Biochemist: The target is the 3-hydroxyacyl-ACP dehydratase FabZ from Nitrospinota: MSQDFLKYIPHRPPFLFVDRVIEETDDTIKTLKKIDPNEPFFAGHYPGSPIMPGVLIFESIFQAGAIMMGKRIATESRIPVLTRVNNIKLKHAVYPGDTMKIEVTLKDLVSTAAYMSGKASVNGKIAVTLEFSAMLIEKTR

The starting antibody Fv is: VH: QVQLQESGPGLVKPSQTLSLTCSFSGFSISSSSFSAGWIRQPSGKGLEWLAHIVWYGYTSYNPSLKSRLTISKDTSKNQVSLKITSVTAADTAVYFCAHQNMLIGMLSYWGQGTLVTVSS VL: DIQMTQSTSSLSASVGDRVTITCRASQSIVLRLNWYQQKPGKAVKLLIYYASSLQSGVPSRFSGSGSGTDYTLTISSLQQEDFATYFCQQSFPSTYTFGQGTKLEIK

The two are predicted to dock like this:
């Protein structure tokens, strides 16, 4: 059922940070990602003190945005490419076993470029907020 | 190079606690890449995941059995242990330990298994 | 809790045959699907991870495919050593469940 989102993005395991799309509106998407305690990045981040890398929280937000873009600008030969990230705020850590809720809001869509804001939350507390933009580009053969 | 060997009591009476130990060789369980789990197989039946533990101590349990299971590690002995309380005949199975490769998140190395029979 | 179903418990086939084993999840598992081989007296062997990635040392005649709830393991040309029981297993997220197994027997 919820796997439908895979047709809108090229991301696949082990670099897939969306488990489910839980809500969509005209200009928002909400997704979930359960942080598996066995994720390989915990082996190195950090020994003795496992914390989800902040940059991977950002990646989950970016992938949610890519799903939203793909549904609106659907084209079978394009991939999403991140172009800018601004105003990153890291407020709370994310730990093994947490479930992240991601919300991305579309601010503007010009041709194949999207301007978005995003946030990640755990248990009702905001972990990360940021602004970002991305565009769809043609795949290279 | 990584080898796992299960050891257990062979025979356990109903209502007792079953204790199993998995010994590692060729790999230190104090390593930040360590993850291991327990799986069982009743005679002629399929595989059932029981529990796993990672190097930093996080444990996960099969929800249907969680109240009866305890997984732990002993880094000084390079061993992982599983306890199952209040056993019944339904707990008769071959018990396997397996090393979970954290890079790909699946059970890459298995022990040969140890038979445990629950009988009066 | 995610249930994994292997609808076929036993298959008979001849050396050289193409064999397909199926596995269905009770909900989407987003490609978090592994395949294992079990032979009597031998350690269980990982064959396929993330639905389609071949584990190192596994012959290329093994392949995996599928998405969502429906997954398959294919052996393109069955060999004598492939007689075994095959299990699917999901790792989506937090718990692991196995299918009931499919025993592959030689005719």
């Amino acid at each position: 059922m919820s796997q439908d989102f895979l047709k809108y993005i090229p991301h696949r395991p082990p670099f897939l940070f969306v488990d489910r799309v839980i809500e969509e509106t005209d200009d928002t998407i909400k997704t979930l990602k359960k942080i598996d305690p066995n994720e390989p990045f915990f082996a190195g981040h950090y020994p003795g003190s496992p914390i989800m890398p902040g940059v991977l929280i950002f990646e989950s937000i970016f992938q949610a945005g890519a799903i939203m873009m793909g549904k609106r600008i659907a084209t079978e030969s394009r991939i999403p490419v991140l172009t800018r990230v601004n105003n990153i705020k890291l407020k709370h850590a994310v730990y093994p076993g947490d479930t992240m809720k991601i919300e991305v809001t579309l601010k503007d869509l010009v041709s194949t470029a999207a301007y978005m804001s995003g946030k990640a939350s755990v248990n009702g507390k905001i972990a990360v907020t940021l602004e970002f933009s991305a565009m769809l580009i043609e795949k290279t053969r | 190079q990584v080898q796992l060997q299960e050891s257990g009591p062979g025979l356990v009476k109903p209502s007792q606690t079953l204790s199993l130990t998995c010994s590692f060789s060729g790999f230190s369980i104090s390593s930040s890449s360590f993850s291991a789990g327990w799986i069982r197989q009743p005679s002629g039946k399929g595989l059932e995941w029981l529990a796993h533990i990672v190097w930093y101590g996080y444990t996960s349990y099969n929800p249907s059995l969680k109240s009866r299971l305890t997984i732990s590690k002993d880094t000084s002995k390079n061993q992982v242990s599983l306890k199952i309380t209040s056993v019944t005949a339904a707990d008769t199975a071959v018990y396997f330990c397996a090393h979970q490769n954290m890079l790909i998140g699946m059970l890459s190395y298995w022990g040969q298994g140890t038979l445990v029979t629950v009988s009066s | 809790d995610i249930q994994m179903t292997q609808s076929t418990s036993s298959l008979s086939a001849s050396v050289g045959d193409r064999v397909t084993i199926t596995c269905r999840a009770s909900q989407s598992i987003v490609l978090r699907l592994n395949w294992y081989q079990q032979k009597p007296g031998k350690a269980v062997k990982l064959l396929i991870y993330y639905a389609s990635s071949l584990q190192s040392g596994v012959p290329s005649r093994f392949s995996g495919s599928g998405s969502g709830t429906d997954y398959t393991l294919t052996i393109s040309s069955l060999q004598q050593e492939d007689f075994a029981t095959y299990f699917c297993q999901q790792s989506f997220p937090s718990t692991y469940t196995f299918g009931q197994g499919t025993k592959l027997e030689i005719k």

Structural biologist: Every structure and effect on binding we discuss is computed, and none is measured.

Biochemist: Numbering each chain sequentially, with H: for heavy, L: for light and no prefix for the target, what does H:M102I + L:L31V do?

Structural biologist: It comes out level with the start in the prediction and is not kept. In CDR-H3, isoleucine rests against P40 where methionine met N38. In CDR-L1, the shorter valine holds P13 but no longer reaches L6.

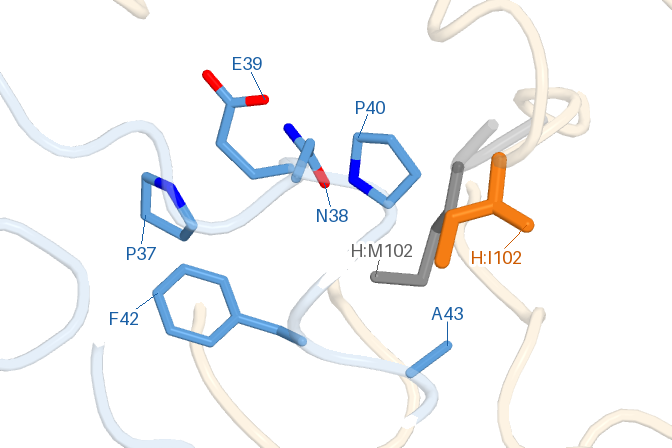
H:M102I near N38 and P40, with the old side chain gray, the new one orange and target residues blue. In every panel, a dashed line is a polar contact in that particular model; a bond that most other predictions lack is treated as absent in the text.

Biochemist: What about H:W55N + L:Y96R?

Structural biologist: That mutant is predicted to bind far more weakly. It removes a CDR-H2 tryptophan lying against P47 and G48, and a CDR-L3 tyrosine hydrogen-bonded to N38. The mutant cannot be placed reliably, so its new contacts are unknown.

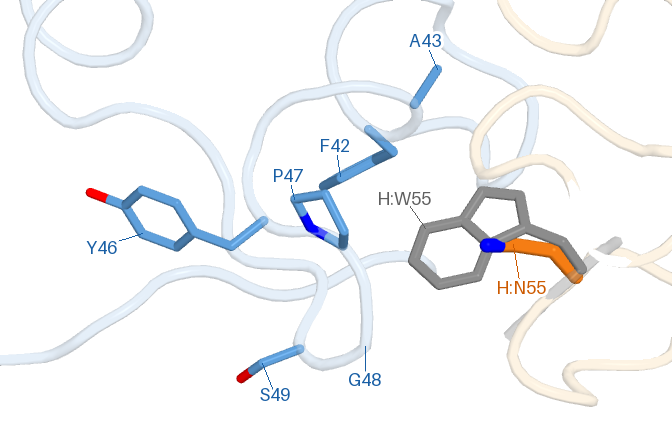
H:W55N laid onto the earlier pose, near A43, P47 and G48.

Biochemist: And H:W55Q alone?

Structural biologist: Predicted binding is about the same, so the start remains the running best. Glutamine trades P47 and G48 for A43. Elsewhere, two hydrogen bonds disappear while new packing forms at D36, N38 and F42, which may compensate. The large ring seems dispensable.

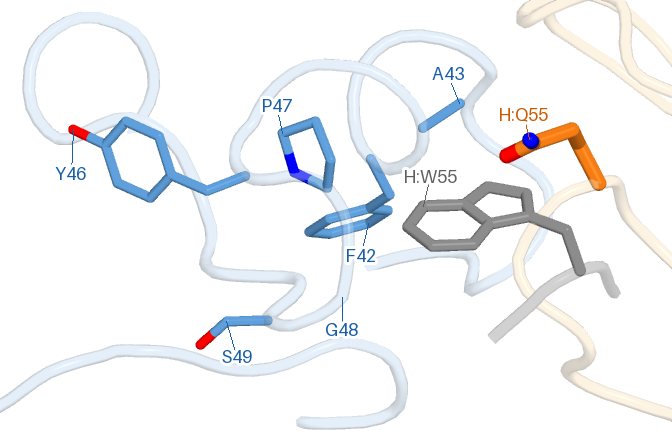
H:W55Q with A43, P47 and G48.

Biochemist: How does H:M102W fare?

Structural biologist: It comes out behind in the prediction. Contact moves from N38 to P40, H:W55 shifts from P47 and G48 to F42 and A43, and H:S32 loses its hydrogen bond to A43. The bulky indole may disturb how neighbouring loops sit.

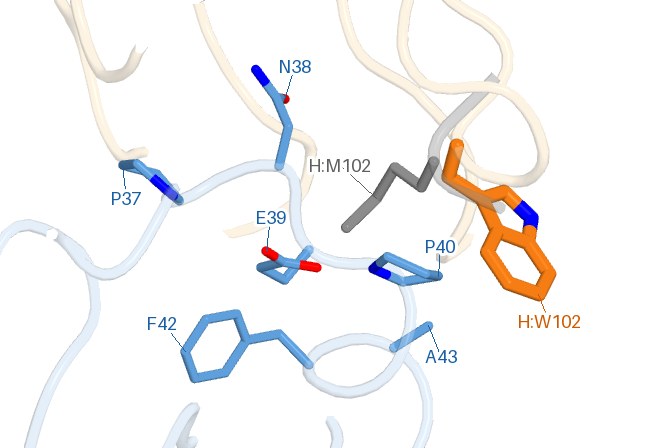
H:M102W beside N38, P40 and A43.

Biochemist: What happens with H:Y58F + H:M102L?

Structural biologist: The prediction is essentially unchanged, and neither mutation is kept. Without its hydroxyl, the CDR-H2 ring still covers P37 and P96 but leaves G97, suggesting the hydroxyl matters little. Leucine exchanges N38 for P40, as isoleucine does.

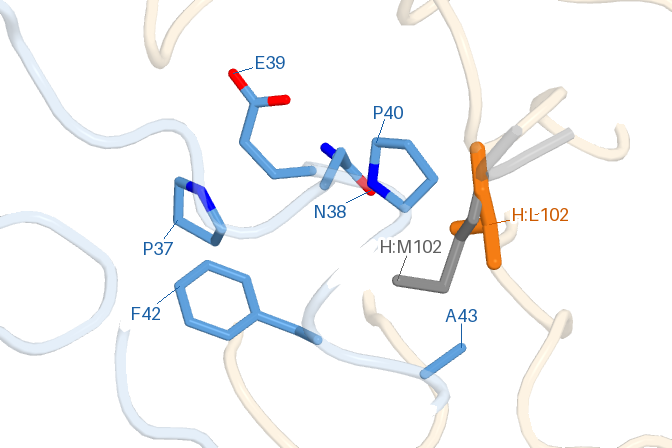
H:M102L beside N38 and P40.

Biochemist: And H:S32T + H:G105S?

Structural biologist: This pair comes out ahead in the prediction and becomes the running best. In CDR-H1, threonine leans on A43 where serine bonded to its backbone. In CDR-H3, the new serine grazes N38 and P40, where glycine had no lasting contact. H:H52 loses its hydrogen bond to N38. A closer fit may outweigh the lost bonds, but neither mutation can be credited alone.

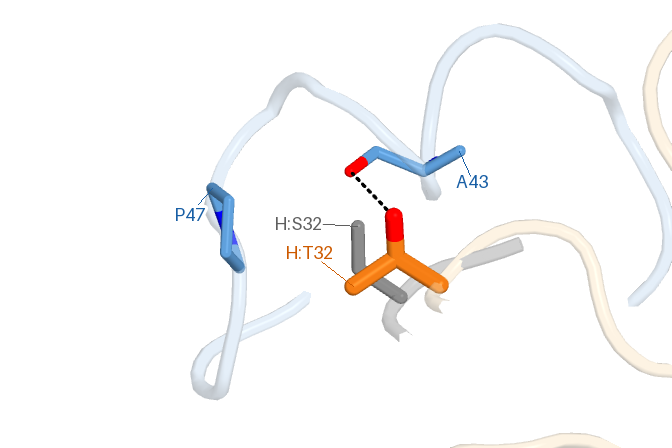
H:S32T with A43 and P47.

Biochemist: On that background, what does H:M102I + H:L107Y do?

Structural biologist: It is predicted to bind more tightly, and both mutations carry forward. Isoleucine replaces methionine's packing against N38 with light contact along N38, E39, P40 and A43. Neither residue at H:107, also in CDR-H3, steadily touches the target. H:H52 regains its bond to N38 and L:P93 reaches D36, while L:R32 loses its bond to the L16 backbone. The benefit may be indirect, and the contacts don't settle its source.

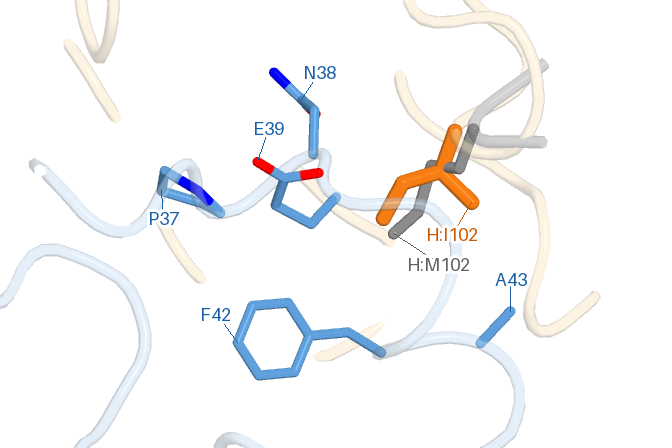
H:M102I with N38, E39 and A43.

Biochemist: What about L:R32Y, in CDR-L1?

Structural biologist: It falls behind the running best in the prediction. Here the arginine forms a salt bridge with D19, despite lying near the positive K33. Tyrosine sits against P13 instead. Losing the charge pair probably costs more than is recovered by new packing, including the loop's added contacts with Q3 and L6.

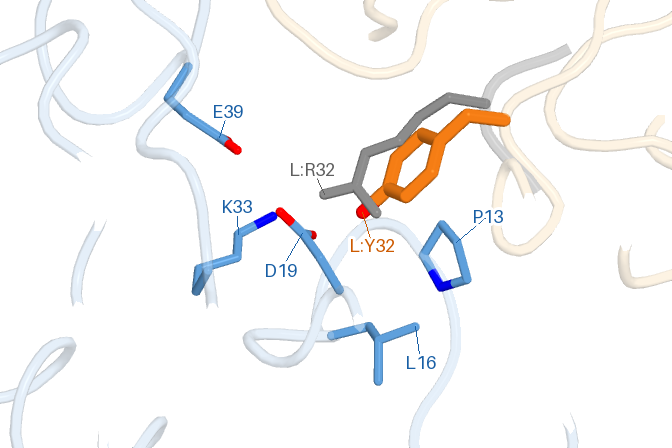
L:R32Y among P13, D19 and K33.

Biochemist: And L:S28N + L:R32H?

Structural biologist: Weaker binding is predicted. L:28 merely swaps a glancing contact with S2 for one with Q3. Histidine, shorter than arginine and mostly neutral, gives up the D19 salt bridge and only brushes P13. H:Y58 also loses P96.

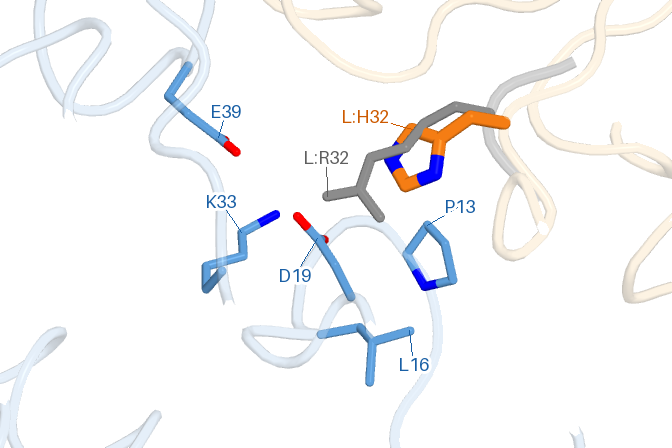
L:R32H among P13, D19 and K33.

Biochemist: How does L:R32S + L:P93I compare?

Structural biologist: It comes out far behind in the prediction. Serine loses the salt bridge and finds no steady partner. In CDR-L3, proline lay against K34 and D36, whereas isoleucine just skims K34. Loosening two light-chain loops together may explain the drop, despite added heavy-chain contacts at A43 and P47.

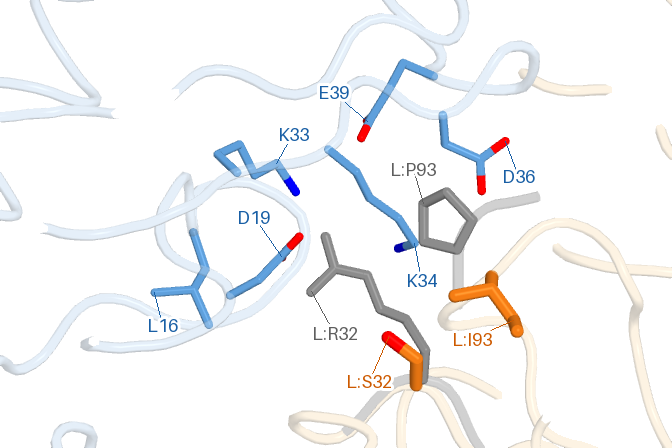
L:R32S + L:P93I with D19, K33, K34 and D36.

Biochemist: What does H:Y58R + L:S94R give?

Structural biologist: Much weaker predicted binding, with no dependable model of the complex. The tyrosine covered P37, P96 and G97, and the CDR-L3 serine lightly touched K34 and P37. Arginines plausibly suit neither a proline-rich patch nor a spot beside lysine, though their effects can't be separated.

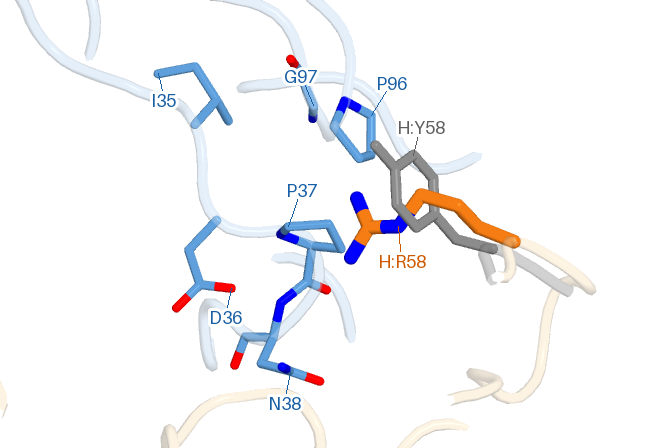
H:Y58R laid onto the earlier pose, near P37, P96 and G97.

Biochemist: And H:Y56I + L:S94I?

Structural biologist: This mutant lands far behind in the prediction, and its placement is also uncertain. In CDR-H2, H:Y56 hydrogen-bonds to the P37 backbone and nestles among P37, P50 and P96. Isoleucine has neither the hydroxyl nor the reach, but extra bulk at L:94, beside K34 and P37, could also be responsible.

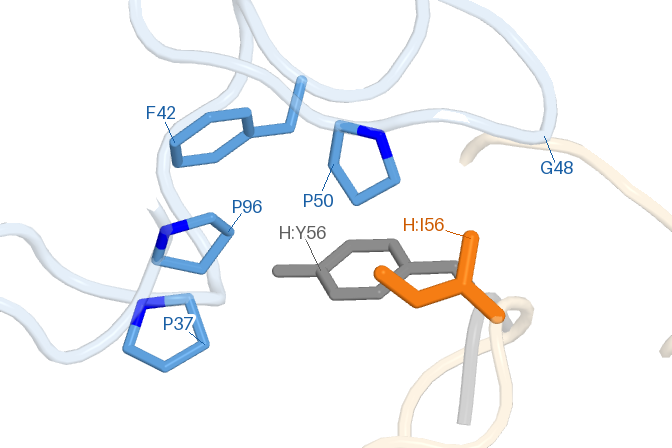
H:Y56I laid onto the earlier pose, near P37, P50 and P96.

Biochemist: What about H:I102Q + L:Y96R?

Structural biologist: It is predicted to bind more weakly. Glutamine turns isoleucine's light contacts into hydrogen bonds with the N38 and E39 backbone. Arginine, however, loses tyrosine's bond to N38 and only grazes that residue and D36. The new bonds apparently don't cover the losses.

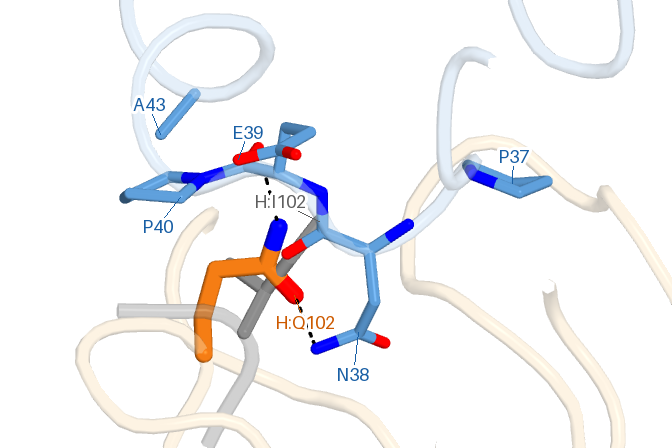
H:I102Q with N38, E39 and P40.

Biochemist: How does H:Q100M, in CDR-H3, turn out?

Structural biologist: It comes out ahead in the prediction and is the new running best. Both side chains scarcely reach N38, and H:Y58 loses P96, so the contacts don't explain the gain. A nonpolar side chain might support the base of the loop better, but that is conjecture.

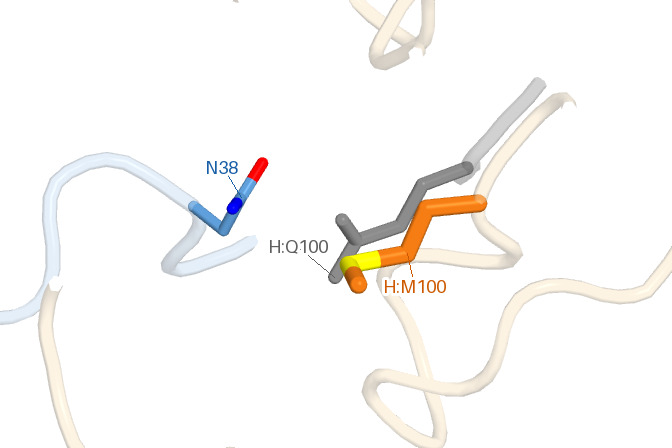
H:Q100M next to N38.

Biochemist: And L:Y96R by itself?

Structural biologist: The prediction puts it behind. Arginine gains a salt bridge with D36 but surrenders the hydrogen bond to N38. Although H:M100 and H:S105 now engage N38, packing is lost at A43, P40 and D36. An interface charge must shed water, and this salt bridge may not repay that cost.

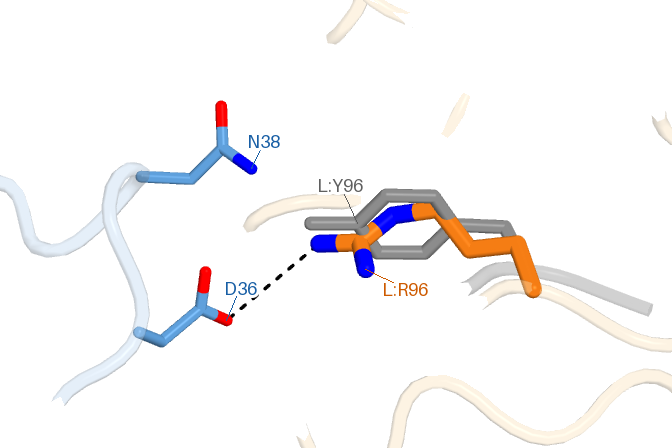
L:Y96R with D36 and N38.

Biochemist: What does H:T59K + H:L103Y do?

Structural biologist: It roughly ties the running best in the prediction and is not kept. H:59, in CDR-H2, has no lasting target contact either way. In CDR-H3, tyrosine rests on P40 as leucine did, so the larger ring seems to add little.

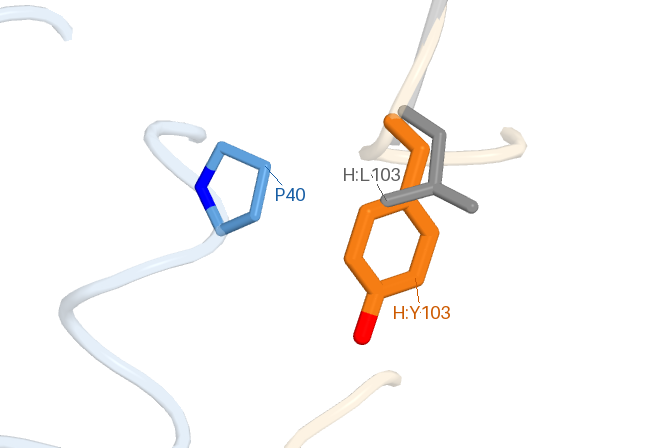
H:L103Y next to P40.

Biochemist: And L:R32Y + L:Y96R?

Structural biologist: This combination is predicted to bind more weakly. In the current running best, L:R32 hydrogen-bonds to the L16 backbone, and tyrosine trades that for packing against P13. L:R96 again exchanges the N38 bond for a D36 salt bridge. The outcome agrees with each mutation's separate result.

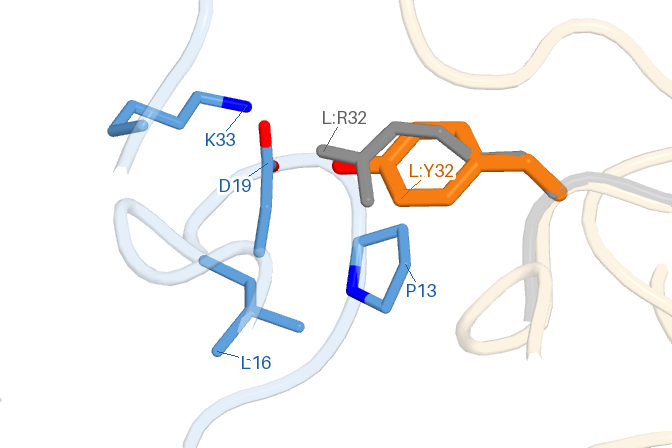
L:R32Y among P13, L16 and D19.

Biochemist: Which design is best overall?

Structural biologist: The one carrying H:S32T + H:Q100M + H:M102I + H:G105S + H:L107Y. It comes out far ahead of the start in the prediction, with moderate confidence in its modelled interface. Its sequence is: VH: QVQLQESGPGLVKPSQTLSLTCSFSGFSISSTSFSAGWIRQPSGKGLEWLAHIVWYGYTSYNPSLKSRLTISKDTSKNQVSLKITSVTAADTAVYFCAHMNILISMYSYWGQGTLVTVSS VL: DIQMTQSTSSLSASVGDRVTITCRASQSIVLRLNWYQQKPGKAVKLLIYYASSLQSGVPSRFSGSGSGTDYTLTISSLQQEDFATYFCQQSFPSTYTFGQGTKLEIK

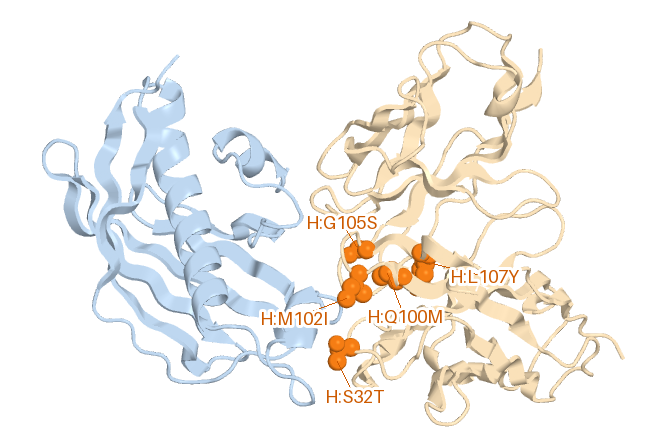
The final complex, with the target pale blue, the binder pale orange and side chains that differ from the start as orange spheres.

Biochemist: So what does this target want from a binder?

Structural biologist: The predictions favor neutral hydrogen-bonding partners around N38, supplied by H:S35, H:H52 and L:Y96, and aromatic rings at H:56 and H:58 over the proline-rich surface around P37. The evidence for those rings comes only from double mutants, with phenylalanine tolerated at H:58. At L:32 they favor arginine, which can reach D19 or the L16 backbone.

The gains lie in the heavy chain: methionine at H:100, threonine at H:32 together with serine at H:105, and isoleucine at H:102 together with tyrosine at H:107. The predictions argue against tryptophan at H:102, arginine at L:96 even with a salt bridge, and replacing L:R32. Less certainly, they favor keeping proline at L:93 and a small side chain at L:94.